Interviewer: The target is the peptidase YpeB-like protein from Permianibacter aggregans: MVVYMRSVLLTWLLLCGGPAYSWSAPEPLHAAQQRTITESQAASAALRAVPGKVLGVQKIQNGERVLYKVKILTDDGRVRIVTVDGSTGNVLSR

The starting antibody Fv, numbered sequentially along each chain, is: VH: EVQLVESGGGLVQPGGSLRLSCAASGFTFSDYEFSWVRQAPGKGLEWVSLILKDGSAYYADSVKGRFIISRDNSKNTLYLQMNSLRAEDTAVYYCARSDFEDDMEVWGQGTTVTVSS VL: DIQLTQSPSFLSASVGDRVTITCRASQGIDDDLAWYQQKPGKAPKLLIYGADSLESGVPSRFSGSGSGTEFKLTISSLQPEDFATYYCQQLGSTITFTFGQGTRLEIK

Predicted structure:
Amino acid sequence: MVVYMRSVLLTWLLLCGGPAYSWSAPEPLHAAQQRTITESQAASAALRAVPGKVLGVQKIQNGERVLYKVKILTDDGRVRIVTVDGSTGNVLSR
Amino acid sequence: EVQLVESGGGLVQPGGSLRLSCAASGFTFSDYEFSWVRQAPGKGLEWVSLILKDGSAYYADSVKGRFIISRDNSKNTLYLQMNSLRAEDTAVYYCARSDFEDDMEVWGQGTTVTVSS
Amino acid sequence: DIQLTQSPSFLSASVGDRVTITCRASQGIDDDLAWYQQKPGKAPKLLIYGADSLESGVPSRFSGSGSGTEFKLTISSLQPEDFATYYCQQLGSTITFTFGQGTRLEIK
């Protein structure tokens, strides 16, 4: 019922015999996907670790896992790419 | 096929202006950053300018204030407006596509600019 | 702001030789270093990115190593088609990019 995110898979699934997939209902969006942080939140997390100006954000989807790469120009003119966990907001590398 | 094609080079007098174009095809133009890189006859490579996805632009000191990089995402085209040209600006000008990590994977074949009286 | 100095500037070697070209950065750049091959009249071709990662389609006799301020491009067994000029490039460590001055490799 939270159909958009979860309820589509409330009750699966009657794989009784016969119509083996009368609906192969997709698993509801995984909780991690339902809790995926936004690009803005990822940029904010990255800026707390590496202060500067955000030059761009790249979302990387690897299966169910989402990572954000945040490119930051620091005040001393260096460019850093900070990797942020898309589910927790934790900075994974600096 | 991923491709970049430069155009607009030619002979121009010192103090003159010229606009280079770089037509892109085979990929989503708006997803990438782009650079201009030049090479004077018999010399090495020199980075000239970078434009980010949002249009923010950066320049080598040698061209700052004279050159303007721009992009038109609706036309899949990168531009370099070159003003106040000097003899030392004579070079082959390449456009190059950069990924998020700034690696220059794709290059055009270049267009030649000659600044001479 | 970051200067790259290549050595040697010129190198002559025989087919089958192992060749190493060095690039030194004026400041630490972690692994933000690429290597390019350029043949006369052609655009540069990316060989190595991230200091040690081989670009797709590049022969495995090419390899890169190093981090920080000293980097090397190695050709393990030189072939006739490897006659070219080689450039290192700093990219990704600063908003500006810089190239080394180049190493011209001639085959005997």
């Amino acid at each position: 019922m939270v159909v958009y995110m979860r309820s589509v898979l409330l009750t699966w699934l009657l794989l009784c015999g016969g119509p083996a997939y009368s609906w192969s209902a997709p698993e509801p969006l995984h909780a991690a996907q339902q809790r995926t942080i936004t690009e803005s939140q990822a940029a904010s997390a990255a800026l707390r670790a590496v202060p500067g100006k955000v030059l761009g954000v790249q979302k990387i989807q690897n299966g169910e896992r989402v990572l954000y790469k945040v490119k930051i120009l620091t005040d001393d003119g260096r460019v850093r790419i900070v990797t942020v966990d898309g589910s927790t907001g934790n900075v994974l590398s600096r | 096929e991923v491709q970049l094609v430069e155009s607009g080079g030619g002979l121009v007098q010192p103090g003159g202006s010229l606009r280079l174009s770089c037509a892109a095809s085979g990929f989503t133009f708006s997803d990438y950053e782009f650079s201009w890189v030049r090479q004077a006859p018999g010399k090495g490579l020199e980075w000239v300018s970078l434009i980010l996805k949002d249009g923010s632009a950066y320049y080598a000191d040698s061209v700052k204030g004279r050159f303007i990089i721009s992009r038109d995402n609706s036309k899949n085209t990168l531009y370099l407006q070159m003003n106040s040209l000097r003899a030392e600006d004579t070079a082959v000008y390449y456009c190059a596509r950069s990924d998020f990590e700034d690696d220059m994977e794709v290059w055009g074949q270049g267009t030649t600019v000659t600044v001479s009286s | 702001d970051i200067q790259l100095t290549q050595s040697p500037s010129f190198l002559s070697a025989s087919v089958g030789d192992r060749v190493t070209i060095t690039c030194r950065a004026s400041q630490g750049i972690d692994d933000d270093l690429a290597w390019y091959q350029q043949k006369p009249g052609k655009a540069p071709k990316l060989l190595i990115y991230g200091a040690d990662s081989l670009e797709s389609g590049v022969p495995s006799r090419f390899s890169g190593s190093g981090s920080g301020t000293e980097f090397k491009l190695t050709i393990s067994s030189l072939q006739p088609e490897d006659f070219a000029t080689y450039y290192c490039q700093q990219l990704g460590s600063t908003i500006t990019f810089t190239f080394g001055q180049g190493t011209r490799l001639e085959i005997k």

Designer: All structures and binding effects here are computed, so experiments might show something different.

Interviewer: Do heavy L52H, heavy F100L and light T94S make a weaker or stronger partner?

Designer: Heavy L52 packs on target L55, and light T94 grazes target G77, R78 and V79. Heavy F100 lies against target G56, V57, Q58, K69, K71 and I81, its backbone hydrogen-bonding to K71. The variant is predicted to be much weaker, with no reliable pose. Shrinking that central ring may contribute.

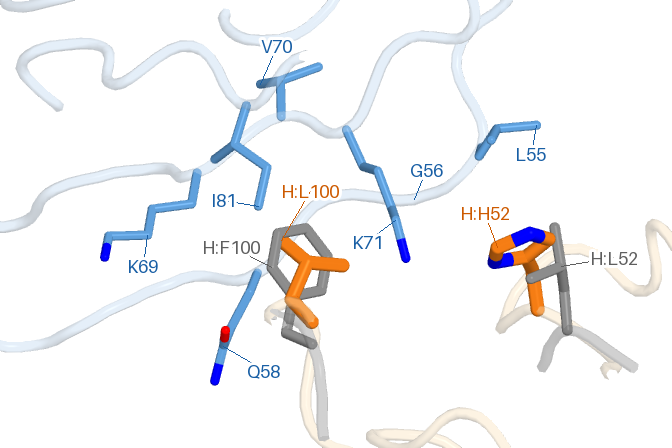
Heavy F100L and L52H near target L55, K69 and K71, with old side chains gray, new ones orange and target residues blue. The close-ups each come from a single predicted structure, whose polar contacts are dashed; the text follows the consensus of the predictions, so the two can differ.

Interviewer: Would heavy E101V with light S93E lose grip?

Designer: Heavy E101 forms a salt bridge with target K69, and light S93 makes a backbone hydrogen bond with target V79. Yes, the predicted grip loosens, and the placement becomes uncertain. Valine cannot keep that salt bridge.

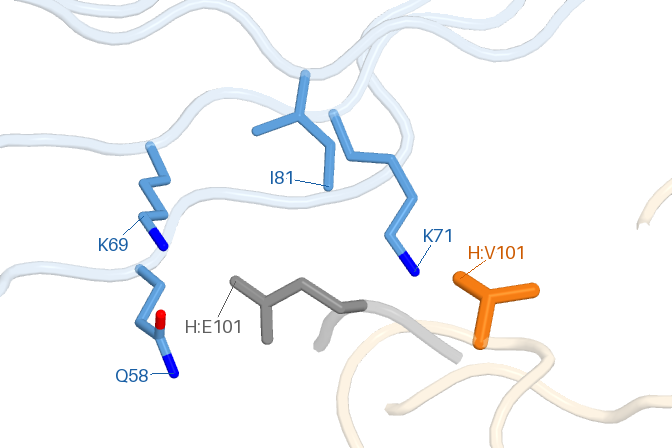
Heavy E101V, laid onto the parent's pose, near target Q58 and K69.

Interviewer: Does that pair stick better with heavy S98F added?

Designer: Heavy S98 has no steady target contact. Yes, predicted binding improves over the start, making this the parent. The pose shifts: heavy V101 packs on target G56, V57 and Q58, and light E93 pairs with target R78 while keeping its backbone bond. Heavy D54 reaches target K53, heavy F100 moves onto target L55, and light D30 meets target I81. Heavy E33 and L52 lose their hold on target K71 and L55, respectively.

Only heavy S98F separates this from the previous variant. It makes no steady contact either, so it may work by shaping CDR-H3.

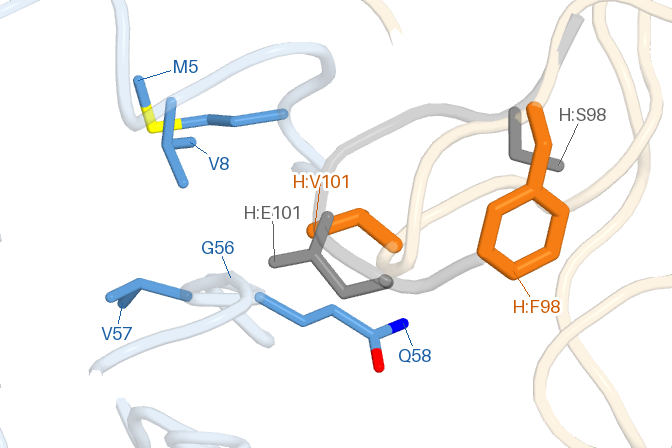
Heavy E101V and S98F, with the old binder laid onto the new pose, near target M5, V8, V57 and Q58.

Interviewer: Are heavy G55S and S56D an upgrade or a downgrade?

Designer: Neither original residue steadily touches the target. A predicted upgrade, and both carry forward. Heavy D56 joins D54 in pairing with target K53, while heavy S55 stays unengaged. A further carboxylate beside that lysine is the likely benefit, though the mutations come together.

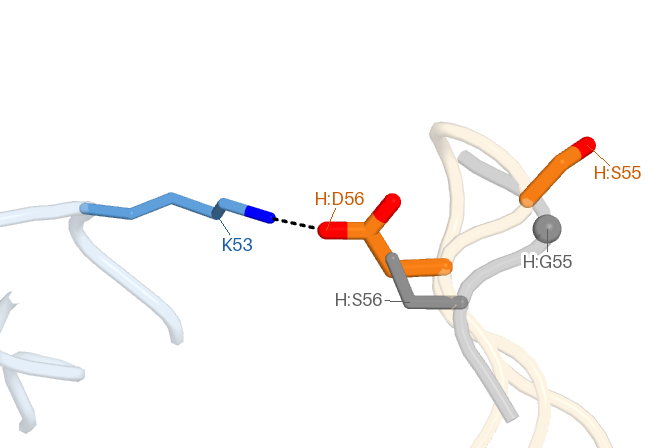
Heavy S56D and G55S near target K53.

Interviewer: How do heavy F34M and light D52S change affinity?

Designer: Both positions lack steady target contacts. Predicted affinity is about unchanged, so the parent stays. The replacements make none either, which probably explains the tolerance.

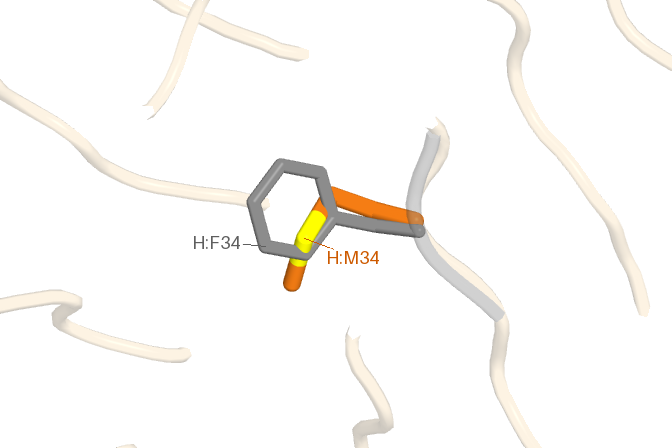
Heavy F34M, with no target residue close enough to draw.

Interviewer: Is a variant with heavy F100V and V101W weaker or stronger?

Designer: Heavy F100 rests on target L55 and bonds to K71 through its backbone, while heavy V101 packs on target Q58. Much weaker, the prediction says. Valine keeps the former contacts and tryptophan spreads across target G56, V57, Q58, K69 and K71. But the pose shifts, separating light D30 from target I81 and breaking light D31's salt bridge to target K69. Extra bulk may displace the light chain.

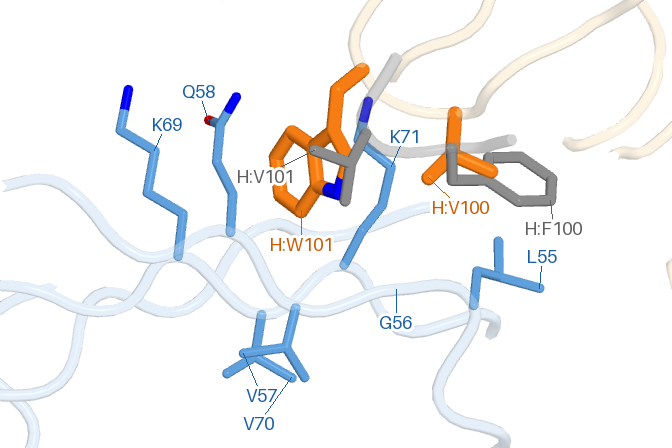
Heavy V101W and F100V near target L55, Q58, K69 and K71.

Interviewer: Would heavy D54E and Y58F loosen the grip?

Designer: Heavy D54 pairs with target K53, and heavy Y58 brushes target L73. Yes, the modelled grip loosens. Both interactions survive, and light I95 gains packing on target V79, so the contacts don't explain the drop.

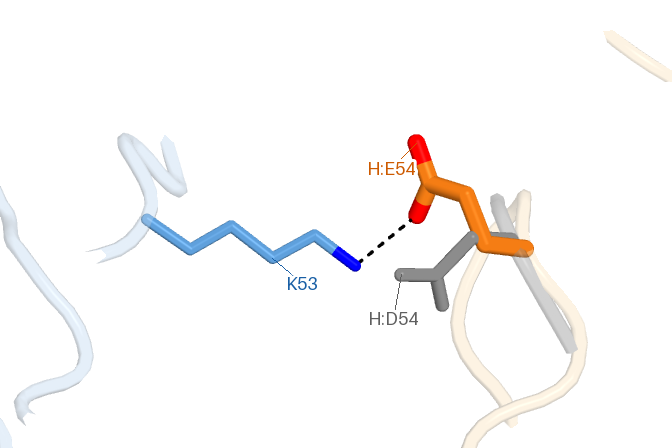
Heavy D54E beside target K53.

Interviewer: Do light E93Q and I95T help it stick?

Designer: Light E93 holds target R78 by charge and V79 by backbone, and light I95 packs on target L73. No, predicted binding is far worse. The backbone bond and L73 contact remain, but the salt bridge goes, the pose shifts and light D30 leaves target I81. Neutral glutamine probably anchors the arginine poorly, and threonine offers less hydrophobic surface.

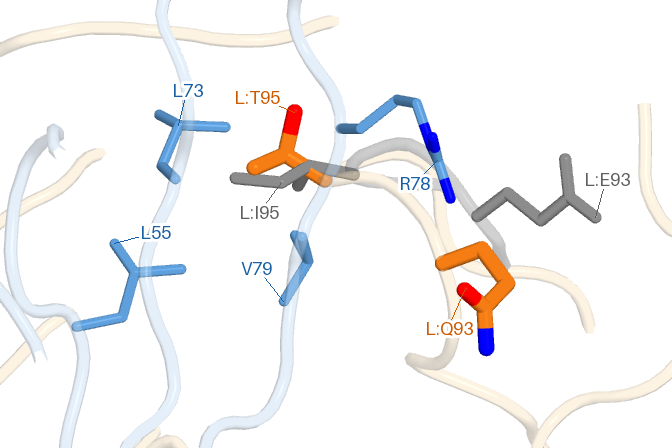
Light E93Q and I95T near target L73, R78 and V79.

Interviewer: Heavy V101I, light T94P and light I95L: upgrade or downgrade?

Designer: The originals respectively contact target Q58, skim G77 and V79, and pack on L73. A large predicted downgrade. The replacements add packing on target V57, G77 and L55, yet light D30, D31 and E93 lose their I81 contact, K69 salt bridge and V79 backbone bond. Proline may distort CDR-L3 right beside that bond.

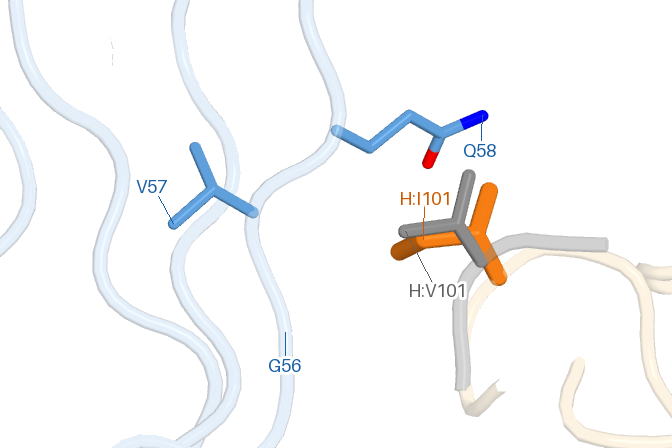
Heavy V101I near target G56, V57 and Q58.

Interviewer: What do heavy D54Q and light D31W do to affinity?

Designer: These aspartates form salt bridges with target K53 and K69, respectively. They probably lower it, by the prediction. Glutamine only grazes K53, tryptophan only grazes target V79, and light D30 slips off target I81. Neutral side chains seem poor substitutes opposite these lysines.

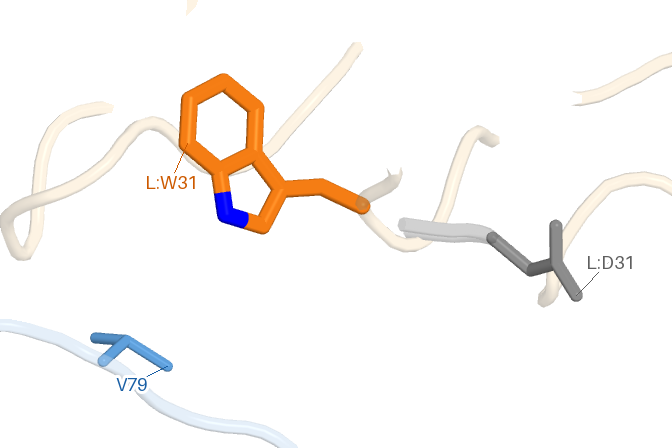
Light D31W near target V79, with the old binder laid onto the new pose.

Interviewer: Weaker or stronger with heavy V101I and light I95Y?

Designer: The parent's residues pack on target Q58 and L73, respectively. Far weaker in the prediction, with no dependable pose. Both replacements are larger, so crowding is plausible.

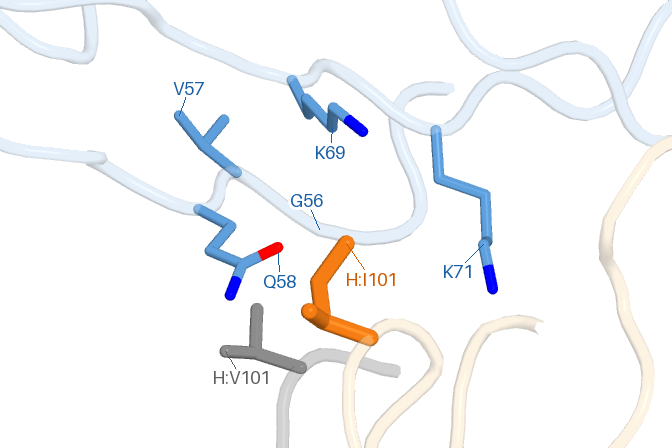
Heavy V101I near target V57, Q58, K69 and K71.

Interviewer: Would reverting with heavy D56S, heavy V101E and light E93S cost grip?

Designer: Those residues currently engage target K53, Q58, and R78 with V79, respectively. Yes, the computed grip loosens sharply. Heavy E101 packs on target V57 and hydrogen-bonds to its backbone, without regaining K69. Light S93 keeps the backbone bond, but neither serine replaces its predecessor's salt bridge, a likely cost.

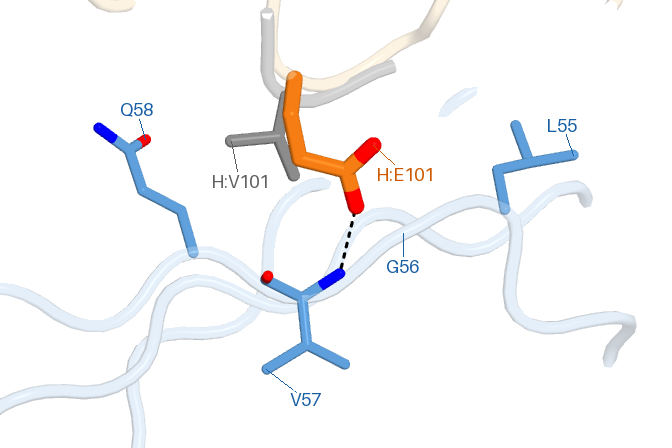
Heavy V101E near target G56, V57 and Q58.

Interviewer: Does it stick better with heavy F100S and light D32L?

Designer: Heavy F100 packs on target L55 and bonds to K71, which also pairs with light D32. No, predicted binding falls steeply, and no convincing pose emerges. Removing the ring and the charge together probably undermines the hold around K71.

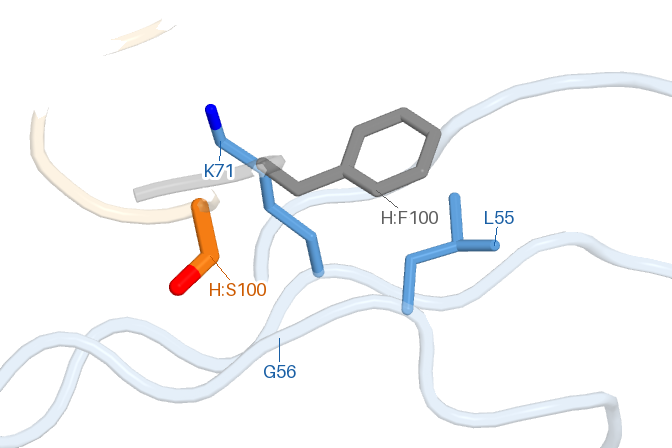
Heavy F100S, laid onto the parent's pose, near target L55, G56 and K71.

Interviewer: Are heavy D102K and M104F a step up or down?

Designer: Neither has a steady target contact in the parent. A predicted step up, giving a new parent. The replacements have none either, so contacts offer no explanation. They might stabilize CDR-H3, but I can't credit either alone.

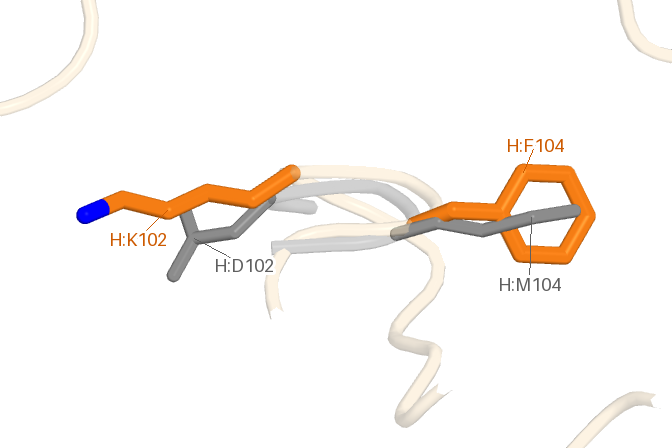
Heavy D102K and M104F, with no target residue close enough to draw.

Interviewer: How does affinity respond to heavy L52Y, heavy F100D and light D30Y?

Designer: Heavy L52 skims target K53 and L55, heavy F100 packs on target L55 and K71 while keeping its backbone bond, and light D30 touches target I81. Predicted affinity drops greatly, leaving the pose unresolved. Aspartate probably suits the leucine surface poorly, and the tyrosines may crowd the interface.

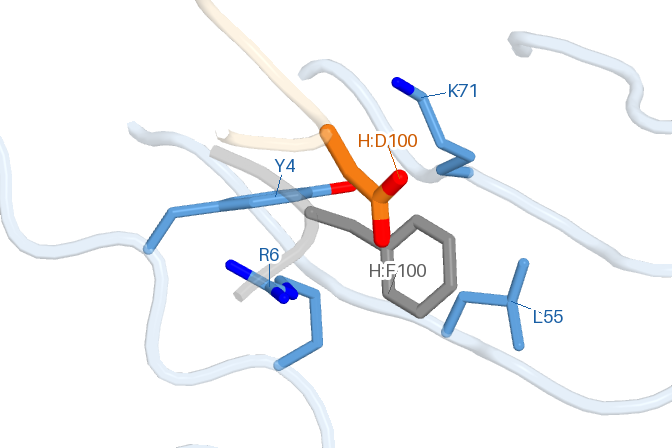
Heavy F100D near target Y4, R6, L55 and K71.

Interviewer: Do heavy F100V and V101N weaken or strengthen the pairing?

Designer: The phenylalanine covers target L55 and K71, and the valine meets target Q58. The pairing is predicted to be much weaker. Heavy V100 still packs, adding target G56, but loses the K71 backbone bond. Heavy N101 trades Q58 packing for a hydrogen bond to target V57's backbone, and light I95 gains target V79. These gains apparently cannot replace the original fit.

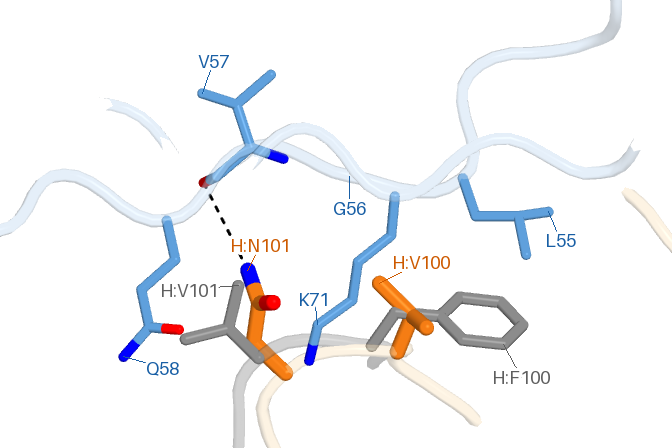
Heavy F100V and V101N near target L55, V57, Q58 and K71.

Interviewer: Would heavy D54G and D56E weaken the hold?

Designer: Both aspartates pair with target K53. Yes, the predicted hold loosens. Neither replacement makes steady contact. Glutamate retains the charge, so side-chain length or loop shape probably matters too.

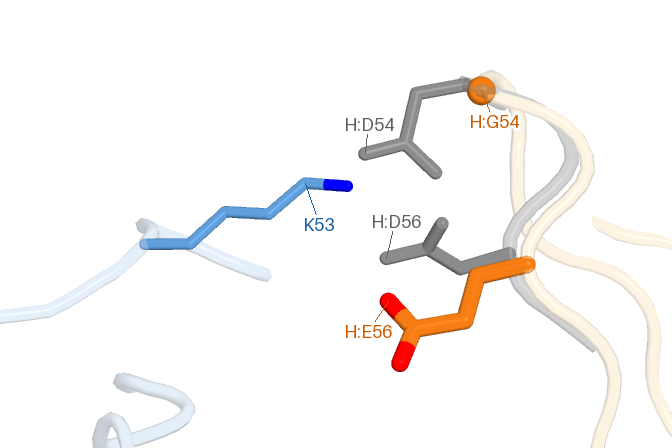
Heavy D56E and D54G near target K53.

Interviewer: Do heavy D56W and light D30I make it stick better?

Designer: Heavy D56 pairs with target K53, and light D30 packs on target I81. No, computed binding is far worse. Tryptophan finds no steady contact, and isoleucine only brushes target V79 and I81. Hydrophobicity seemingly cannot compensate for the lost salt bridge and packing.

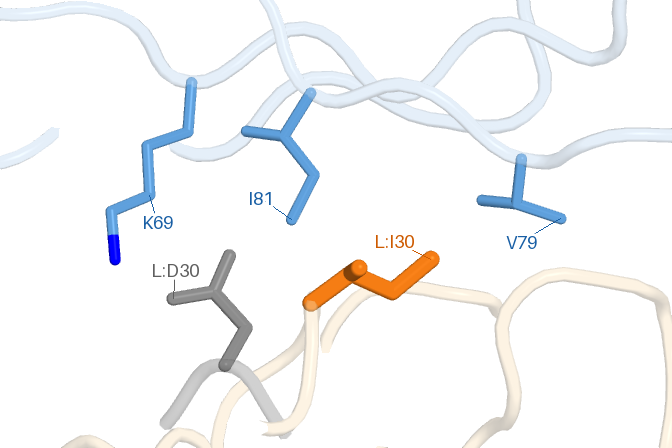
Light D30I near target K69, V79 and I81.

Interviewer: Which design comes out best?

Designer: The one carrying heavy G55S, S56D, S98F, E101V, D102K and M104F with light S93E: VH: EVQLVESGGGLVQPGGSLRLSCAASGFTFSDYEFSWVRQAPGKGLEWVSLILKDSDAYYADSVKGRFIISRDNSKNTLYLQMNSLRAEDTAVYYCARFDFVKDFEVWGQGTTVTVSS VL: DIQLTQSPSFLSASVGDRVTITCRASQGIDDDLAWYQQKPGKAPKLLIYGADSLESGVPSRFSGSGSGTEFKLTISSLQPEDFATYYCQQLGETITFTFGQGTRLEIK

It is predicted to bind far better than the start, with moderate confidence in its interface.

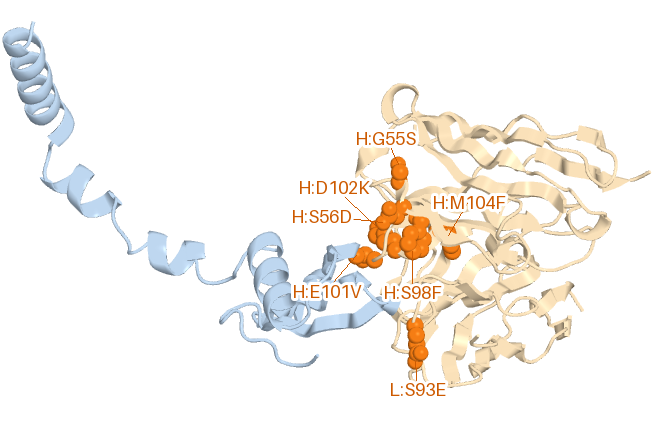
The final complex, with the target pale blue, the binder pale orange and changed side chains as orange spheres.

Interviewer: What does this target want from a binder?

Designer: The predictions favor acidic partners for the basic residues on its strands: heavy D54 and D56 for target K53, light D31 for K69, light D32 for K71, and light E93 for R78. They also favor closely fitted packing: aromatic heavy F100 on target L55 and K71, compact heavy V101 on Q58, light I95 on L73, and light D30 on I81. Keep the backbone bonds to target K71 and V79, and heavy F98, which seems to help indirectly.

Avoid neutralizing those acids, shrinking heavy F100, or enlarging heavy V101 and light I95, bearing in mind that these warnings come from combined mutations. Added packing repeatedly fares worse in the predictions when existing anchors are lost.